Mutational analysis of a minibinder against cytochrome c-550-like protein

An asparagine on a helix of the target, the cytochrome c-550-like protein of Synechococcus sp., offers both side-chain and backbone hydrogen bonds among largely nonpolar neighbours. A 78-residue minibinder is modelled against this site. Every structure here is computed, and every outcome is inferred from those structures without measurement.

Target sequence: RIDPYVSHYLRTTEPIELPWDAEGHMLTFTPEQLTDGKNRFQSACLNCHVGGSTLPAPNISLSLKDLRGATPPRDTIQALVEYQRDPRSYDGTEVSYGCRPVPPSWMDDEALRNLAAFILRAAQVAPGWGSNAIGGG

Starting binder sequence: DQAAFNDLEALVDEYSAIDNPSLEQLQEFLKKIRKLFAKHGAAVFAASPDLPPEWQKLFARYRKLLIQYEEKHFKAPQ

Backbone model:
Amino acid sequence: RIDPYVSHYLRTTEPIELPWDAEGHMLTFTPEQLTDGKNRFQSACLNCHVGGSTLPAPNISLSLKDLRGATPPRDTIQALVEYQRDPRSYDGTEVSYGCRPVPPSWMDDEALRNLAAFILRAAQVAPGWGSNAIGGG
Amino acid sequence: DQAAFNDLEALVDEYSAIDNPSLEQLQEFLKKIRKLFAKHGAAVFAASPDLPPEWQKLFARYRKLLIQYEEKHFKAPQ
Repeated sequence: RIDPYVSHYLRTTEPIELPWDAEGHMLTFTPEQLTDGKNRFQSACLNCHVGGSTLPAPNISLSLKDLRGATPPRDTIQALVEYQRDPRSYDGTEVSYGCRPVPPSWMDDEALRNLAAFILRAAQVAPGWGSNAIGGG
Repeated sequence: DQAAFNDLEALVDEYSAIDNPSLEQLQEFLKKIRKLFAKHGAAVFAASPDLPPEWQKLFARYRKLLIQYEEKHFKAPQ
């Protein structure tokens, strides 16, 4: 079962490849895996990240630009999984207190990779992802 | 944190009572949500499987409003 958002807005009706790391290694994700990732995003992330925005800190979204600008860059599956396990501030210097760590008891590694894949694919292709549509705070 | 629960519940009750809220109404909802995040701290409103059932139910109602916002705001191709 494939979520219509994944097929239409993420343009994913066949398996796609997404970067695992910054060294050229890739992972393959099916439309079903992206659908699982979307469902997990809704349950774990949507409270603060509606549409890829960041309601508590609107200057730092989940847009591809902002993912790439993080320290370390968060535009790979490996980096997103690492962040979700141990969230850090945007500059990487502190534990983030605004984001809850996702332990393996909540989402195992496969589930967390699907979540990361949804975020990264949305950042790459979803219309309006990361926009601050509420006019700033 | 009972104060945070009560504040979120009041906002969610208010906007859930609107049949088919407009984009402008949902934008105002999100402005009020940001004020709650500032008042109580964003971590108080983070999702978790460990939360009491009352919080999980309230968050489900809150997310329904967020999904309506996504459907109206993001200018996706028809």

In the starting model, this asparagine, target N47, hydrogen-bonds to binder Y62, R63 and the backbone of F45. Binder helix 2 lies against target L55, P56 and I134, while helix 3 crosses target L46, V50 and G51. Each mutant is made from and compared with the template, the best design so far.

(1) Y62F, in binder helix 3, scores below the template. The ring still rests on target N47, but without its hydroxyl it cannot bond to that residue's backbone. The bond from binder R63 to target N47 also disappears, suggesting that the hydroxyl helps organize this polar patch. Y62 stays.

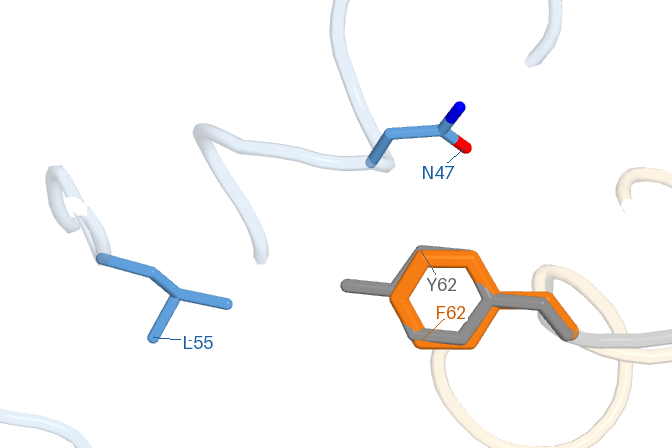
Y62F near target N47 and L55, with the old side chain gray, the new one orange and target residues blue. Each close-up shows one of several predicted models, with close polar atoms joined by dashes; the text goes by what most predictions agree on, which may be fewer bonds.

(2) The mutant with L30V in helix 2 and P49F in a loop scores level with the template. The shorter valine only grazes target L55 and G135 and loses I134, while the phenylalanine keeps target W106 and adds P103. The effects may cancel or may each be small. Neither mutation is kept.

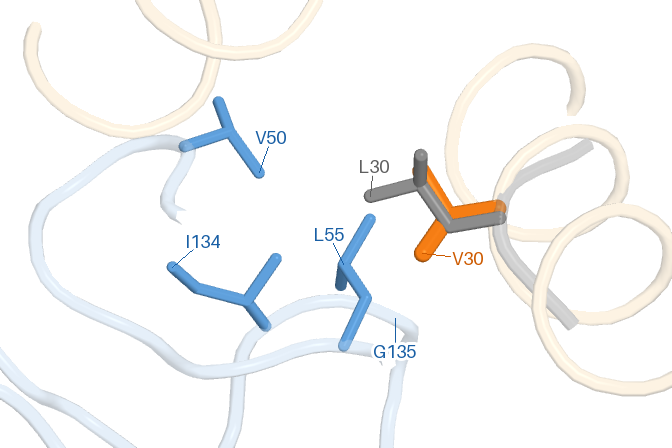
L30V beside target V50, L55, I134 and G135.

(3) H73I, in helix 3, leaves the score essentially unchanged and is not adopted. Histidine lies against target A133, whereas isoleucine merely brushes it and target G128. New hydrogen bonds from binder R34 to the target backbone may compensate.

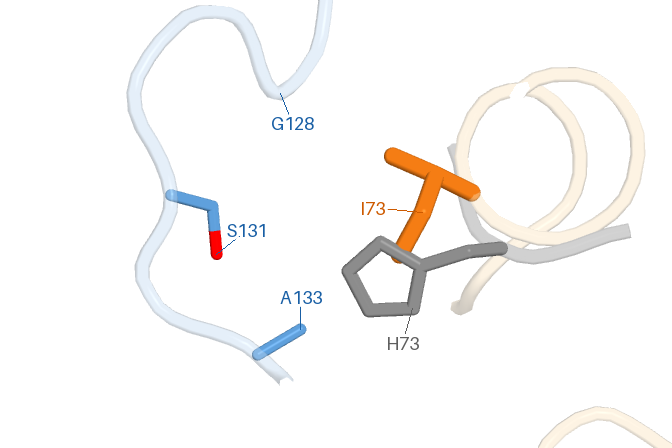
H73I with target G128, S131 and A133.

(4) K31F in helix 2, combined with Q78T at the C-terminus, scores about the same as the template. The lysine's marginal contact with target I134 vanishes, and neither residue at binder position 78 engages the target steadily, so little seems at stake in this pose. The template stands.

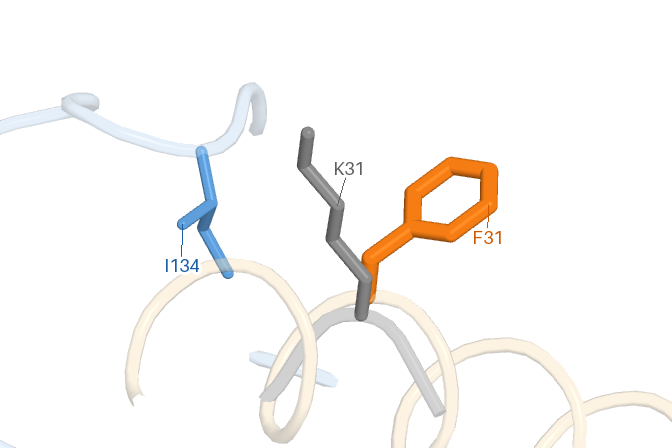
K31F near target I134.

(5) R34H in helix 2, A43F in the loop and R63T in helix 3 together score far below the template and are discarded. Histidine gives up the arginine's contacts with target L55 and P58, bonding instead to the P56 backbone. Threonine loses the hydrogen bond to target N47 and most contact with L46. The phenylalanine gains packing against target Y97, C99 and R100, so losing the arginines' reach is a plausible cause, although no mutation is isolated.

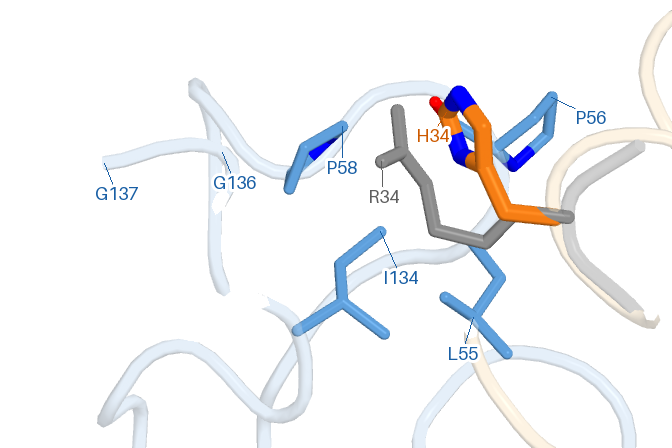
R34H among target L55, P56, P58 and I134.

(6) With I33F in helix 2 and R63N and A76M in helix 3, the mutant scores below the template. Phenylalanine firms up a faint contact with target L55, and methionine newly reaches target Y5 and Y9. Asparagine keeps target L46 but lacks the longer arginine's bond to N47, from which binder L66 also withdraws. The losses at target N47 may outweigh the gains, and nothing is retained.

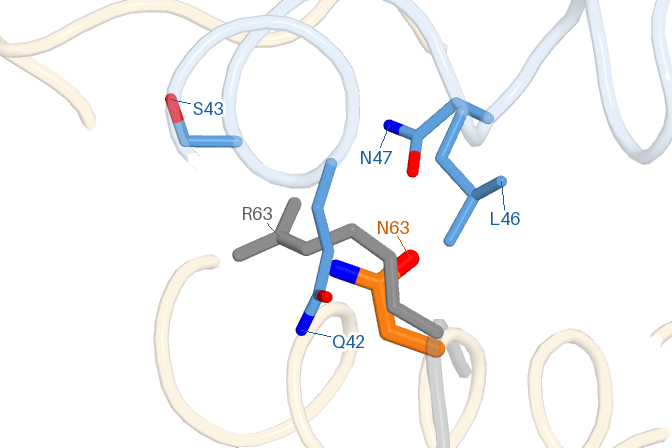
R63N facing target Q42, S43, L46 and N47.

(7) The loop mutation A47Y, with L66M and I67Q in helix 3, also scores below the template and is dropped. Tyrosine keeps target A44 and adds S43 and W106, but the alanine's backbone bond to target R100 is gone. Methionine retains target L46 and V50 while losing N47, and binder position 67 remains marginal. The bulky tyrosine may displace the loop, though the methionine could also contribute.

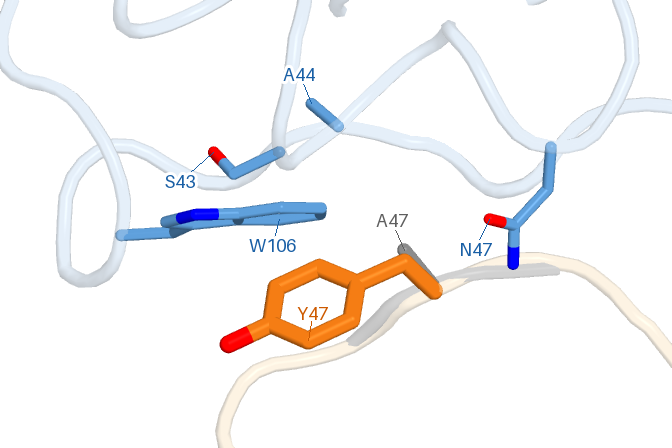
A47Y beside target S43, A44, N47 and W106.

(8) L30F in helix 2 and F74I in helix 3 score far above the template. The new phenylalanine keeps target L55 and exchanges I134 for V50 and G135. Binder position 74 moves from target G51 and G128 to Y9 and P127, and binder Y69 gains a bond to the target I134 backbone. Reseating against these nonpolar side chains may explain the gain, but neither mutation can be credited alone. This mutant becomes the template.

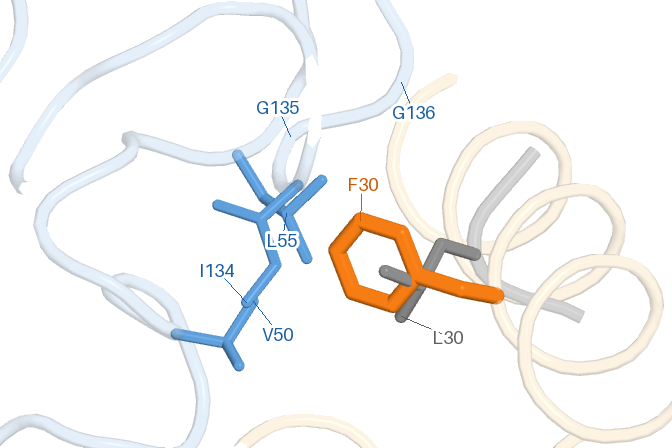
L30F among target V50, L55, I134 and G135.

(9) Pairing A42I with A47Y in the loop gives a score far below the template. Isoleucine settles against target C48, which binder F37 loses. Tyrosine trades the alanine's contact with target A44 and backbone bond to R100 for packing against W106, and binder R63 no longer bonds to target N47. Crowding in the loop is again a possible cause, and both mutations are rejected.

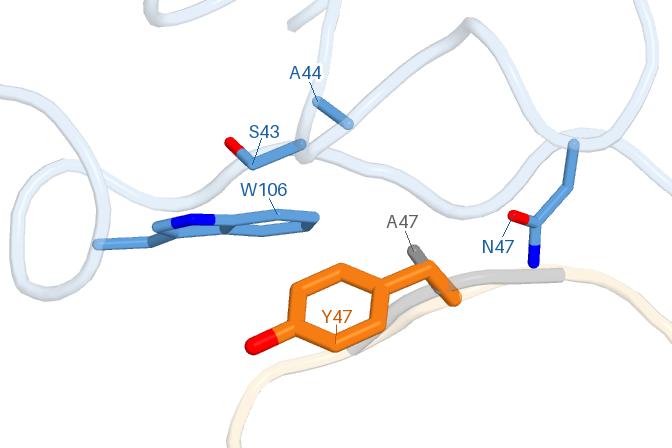
A47Y with target S43, A44, N47 and W106.

(10) P77N, at the end of helix 3, scores slightly above the template and is carried forward. Proline makes no lasting contact, whereas asparagine lies against target P127 and G128. Binder H73 also gains a bond to the target G128 backbone. Removing the rigid proline may let the helix end settle onto this target loop.

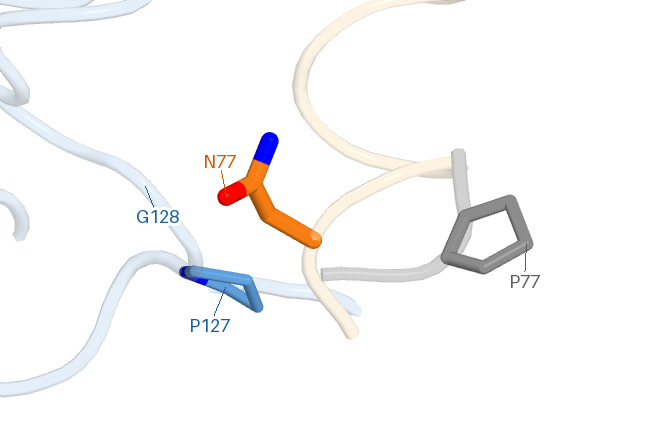
P77N near target P127 and G128, with the old binder superimposed on the new pose.

(11) The reversions F30L and I74F, together with V44P in the loop, score above the template. Leucine keeps target V50 and I134 but releases L55 and G135. Phenylalanine retains the isoleucine's contacts with target Y5, Y9 and P127 and adds A126 and W129, an aromatic-rich setting quite different from its starting one. That fit may explain the gain, although proline could shape the binder loop despite having, like valine, no stable target contact. All three mutations enter the template.

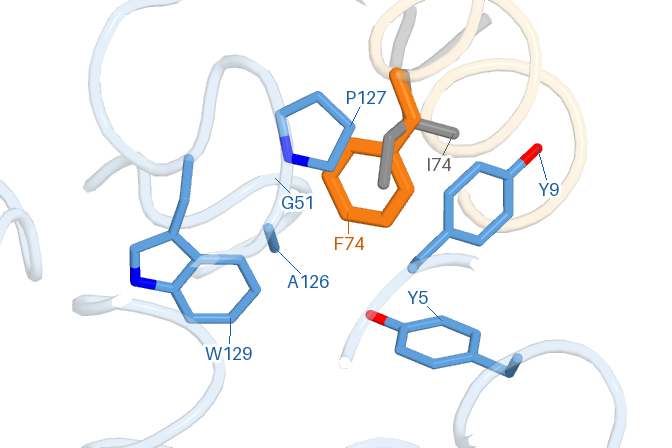
I74F among target Y5, Y9, A126, P127 and W129.

(12) A mutant carrying the loop mutations D19E and A46Q, plus F74W in helix 3, scores on a par with the template. Binder position 19 stays off the interface. Glutamine turns a marginal contact into bonds to the backbone of target Y97 and G98, while tryptophan keeps only target Y5 and Y9. Gains and losses may balance, and the template is unchanged.

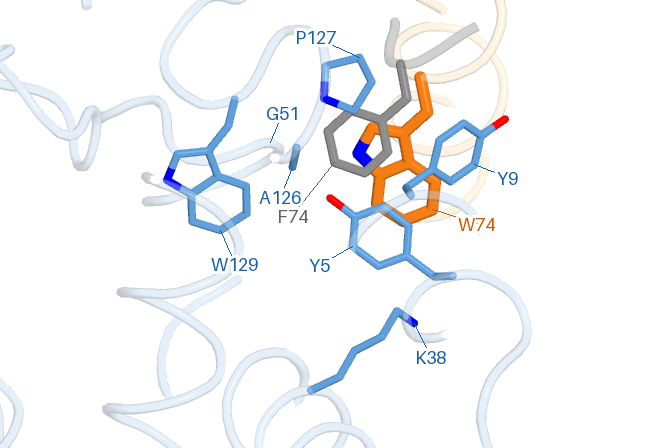
F74W with target Y5, Y9, A126, P127 and W129.

(13) K72L, F74W and N77Y, all in helix 3, score far below the template and are not kept. Binder position 72 has no steady contact before or after. Tryptophan again loses target A126, P127 and W129. Tyrosine adds contact with target A133 and a bond to S131, but binder H73 loses its packing against target G128, and binder Q78 loses target H8 and P127. The larger rings may unseat the helix end.

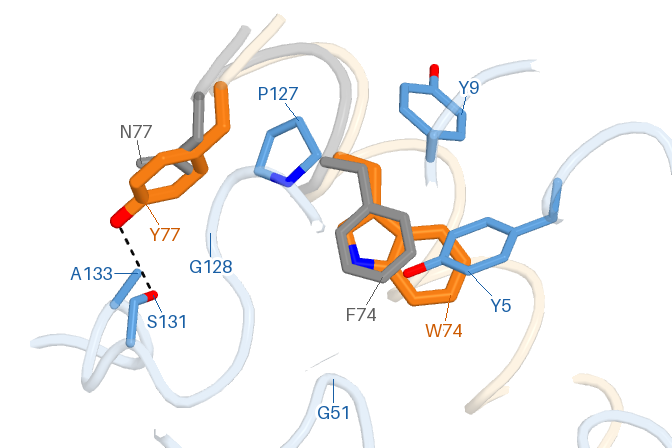
F74W and N77Y near target Y5, Y9, P127, G128 and S131.

(14) K31H in helix 2 with K75L in helix 3 makes no appreciable difference to the score. Histidine preserves the lysine's contact with target I134, and position 75 still only skims target Y9, suggesting that both binder positions are tolerant. The template remains.

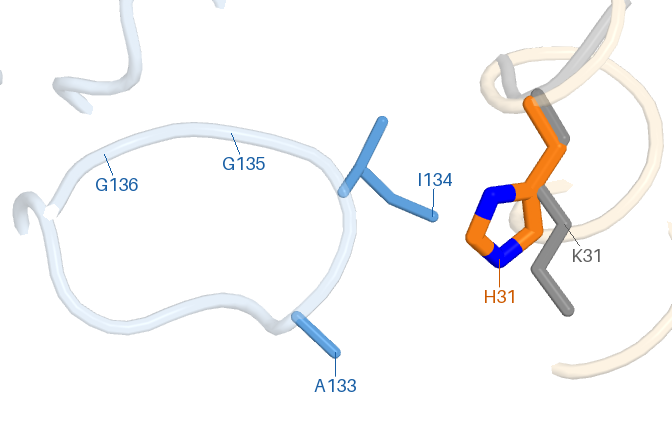
K31H beside target A133, I134, G135 and G136.

(15) Combining F37M in helix 2 with F74W and N77Y yields a mutant that scores far below the template and is discarded. Methionine keeps target C48, L55 and P56, tryptophan retains most of the phenylalanine's partners, and tyrosine again bonds to target S131. These contacts do not explain so large a drop, although binder R34, I67 and E70 lose packing against target I134, L46 and G51, respectively.

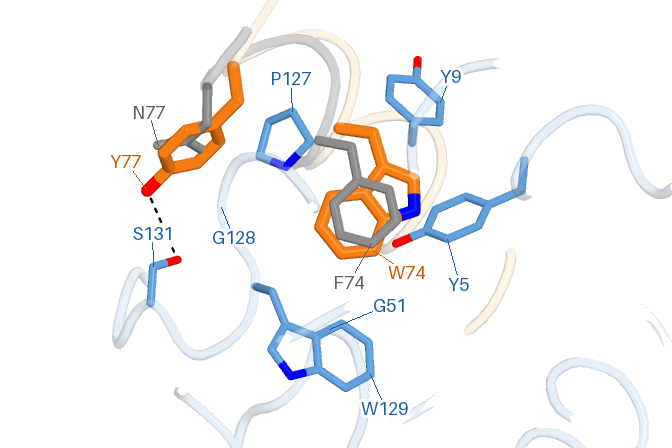
F74W and N77Y among target Y5, Y9, P127, W129 and S131.

The best design overall is mutant 11, which scores far above the start and has a confidently predicted interface. Because positions 30 and 74 revert, it differs from the start only by V44P and P77N.

Final binder sequence: DQAAFNDLEALVDEYSAIDNPSLEQLQEFLKKIRKLFAKHGAAPFAASPDLPPEWQKLFARYRKLLIQYEEKHFKANQ

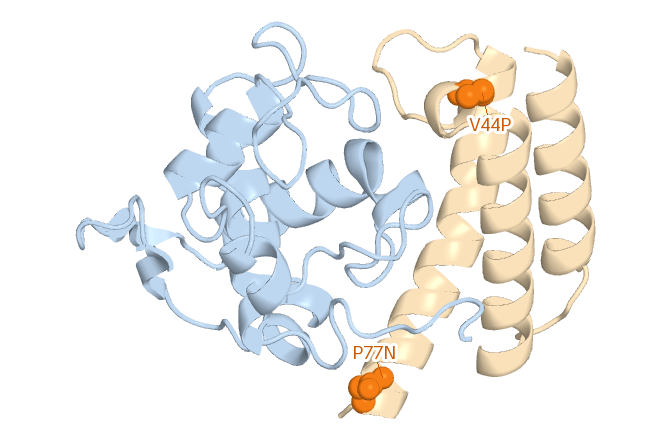
The final complex, with the target pale blue, the binder pale orange and side chains that differ from the start as orange spheres.

The predictions favor a binder that surrounds target N47 with hydrogen bonds and covers the nonpolar surface beside it. The hydroxyl of binder Y62 has the most direct support, and the F45 backbone also bonds there. Hydrophobic side chains at binder positions 30, 37 and 66 cover target L46, V50, L55, P56 and I134, while the long binder R34 both packs and bonds to exposed target backbone. At the end of helix 3, the models favor binder F74 among target Y5, Y9, P127 and W129, and a compact N77 against target P127 and G128, with H73 and Q78 supplying hydrogen bonds.

The predictions disfavor removing the binder's Y62 hydroxyl. On evidence from combined mutations only, they also argue against shortening binder R34 or R63, placing tyrosine at loop position 47, and pairing W74 with Y77. Extra contacts from a larger side chain do not reliably improve predicted binding, particularly when other binder residues lose theirs.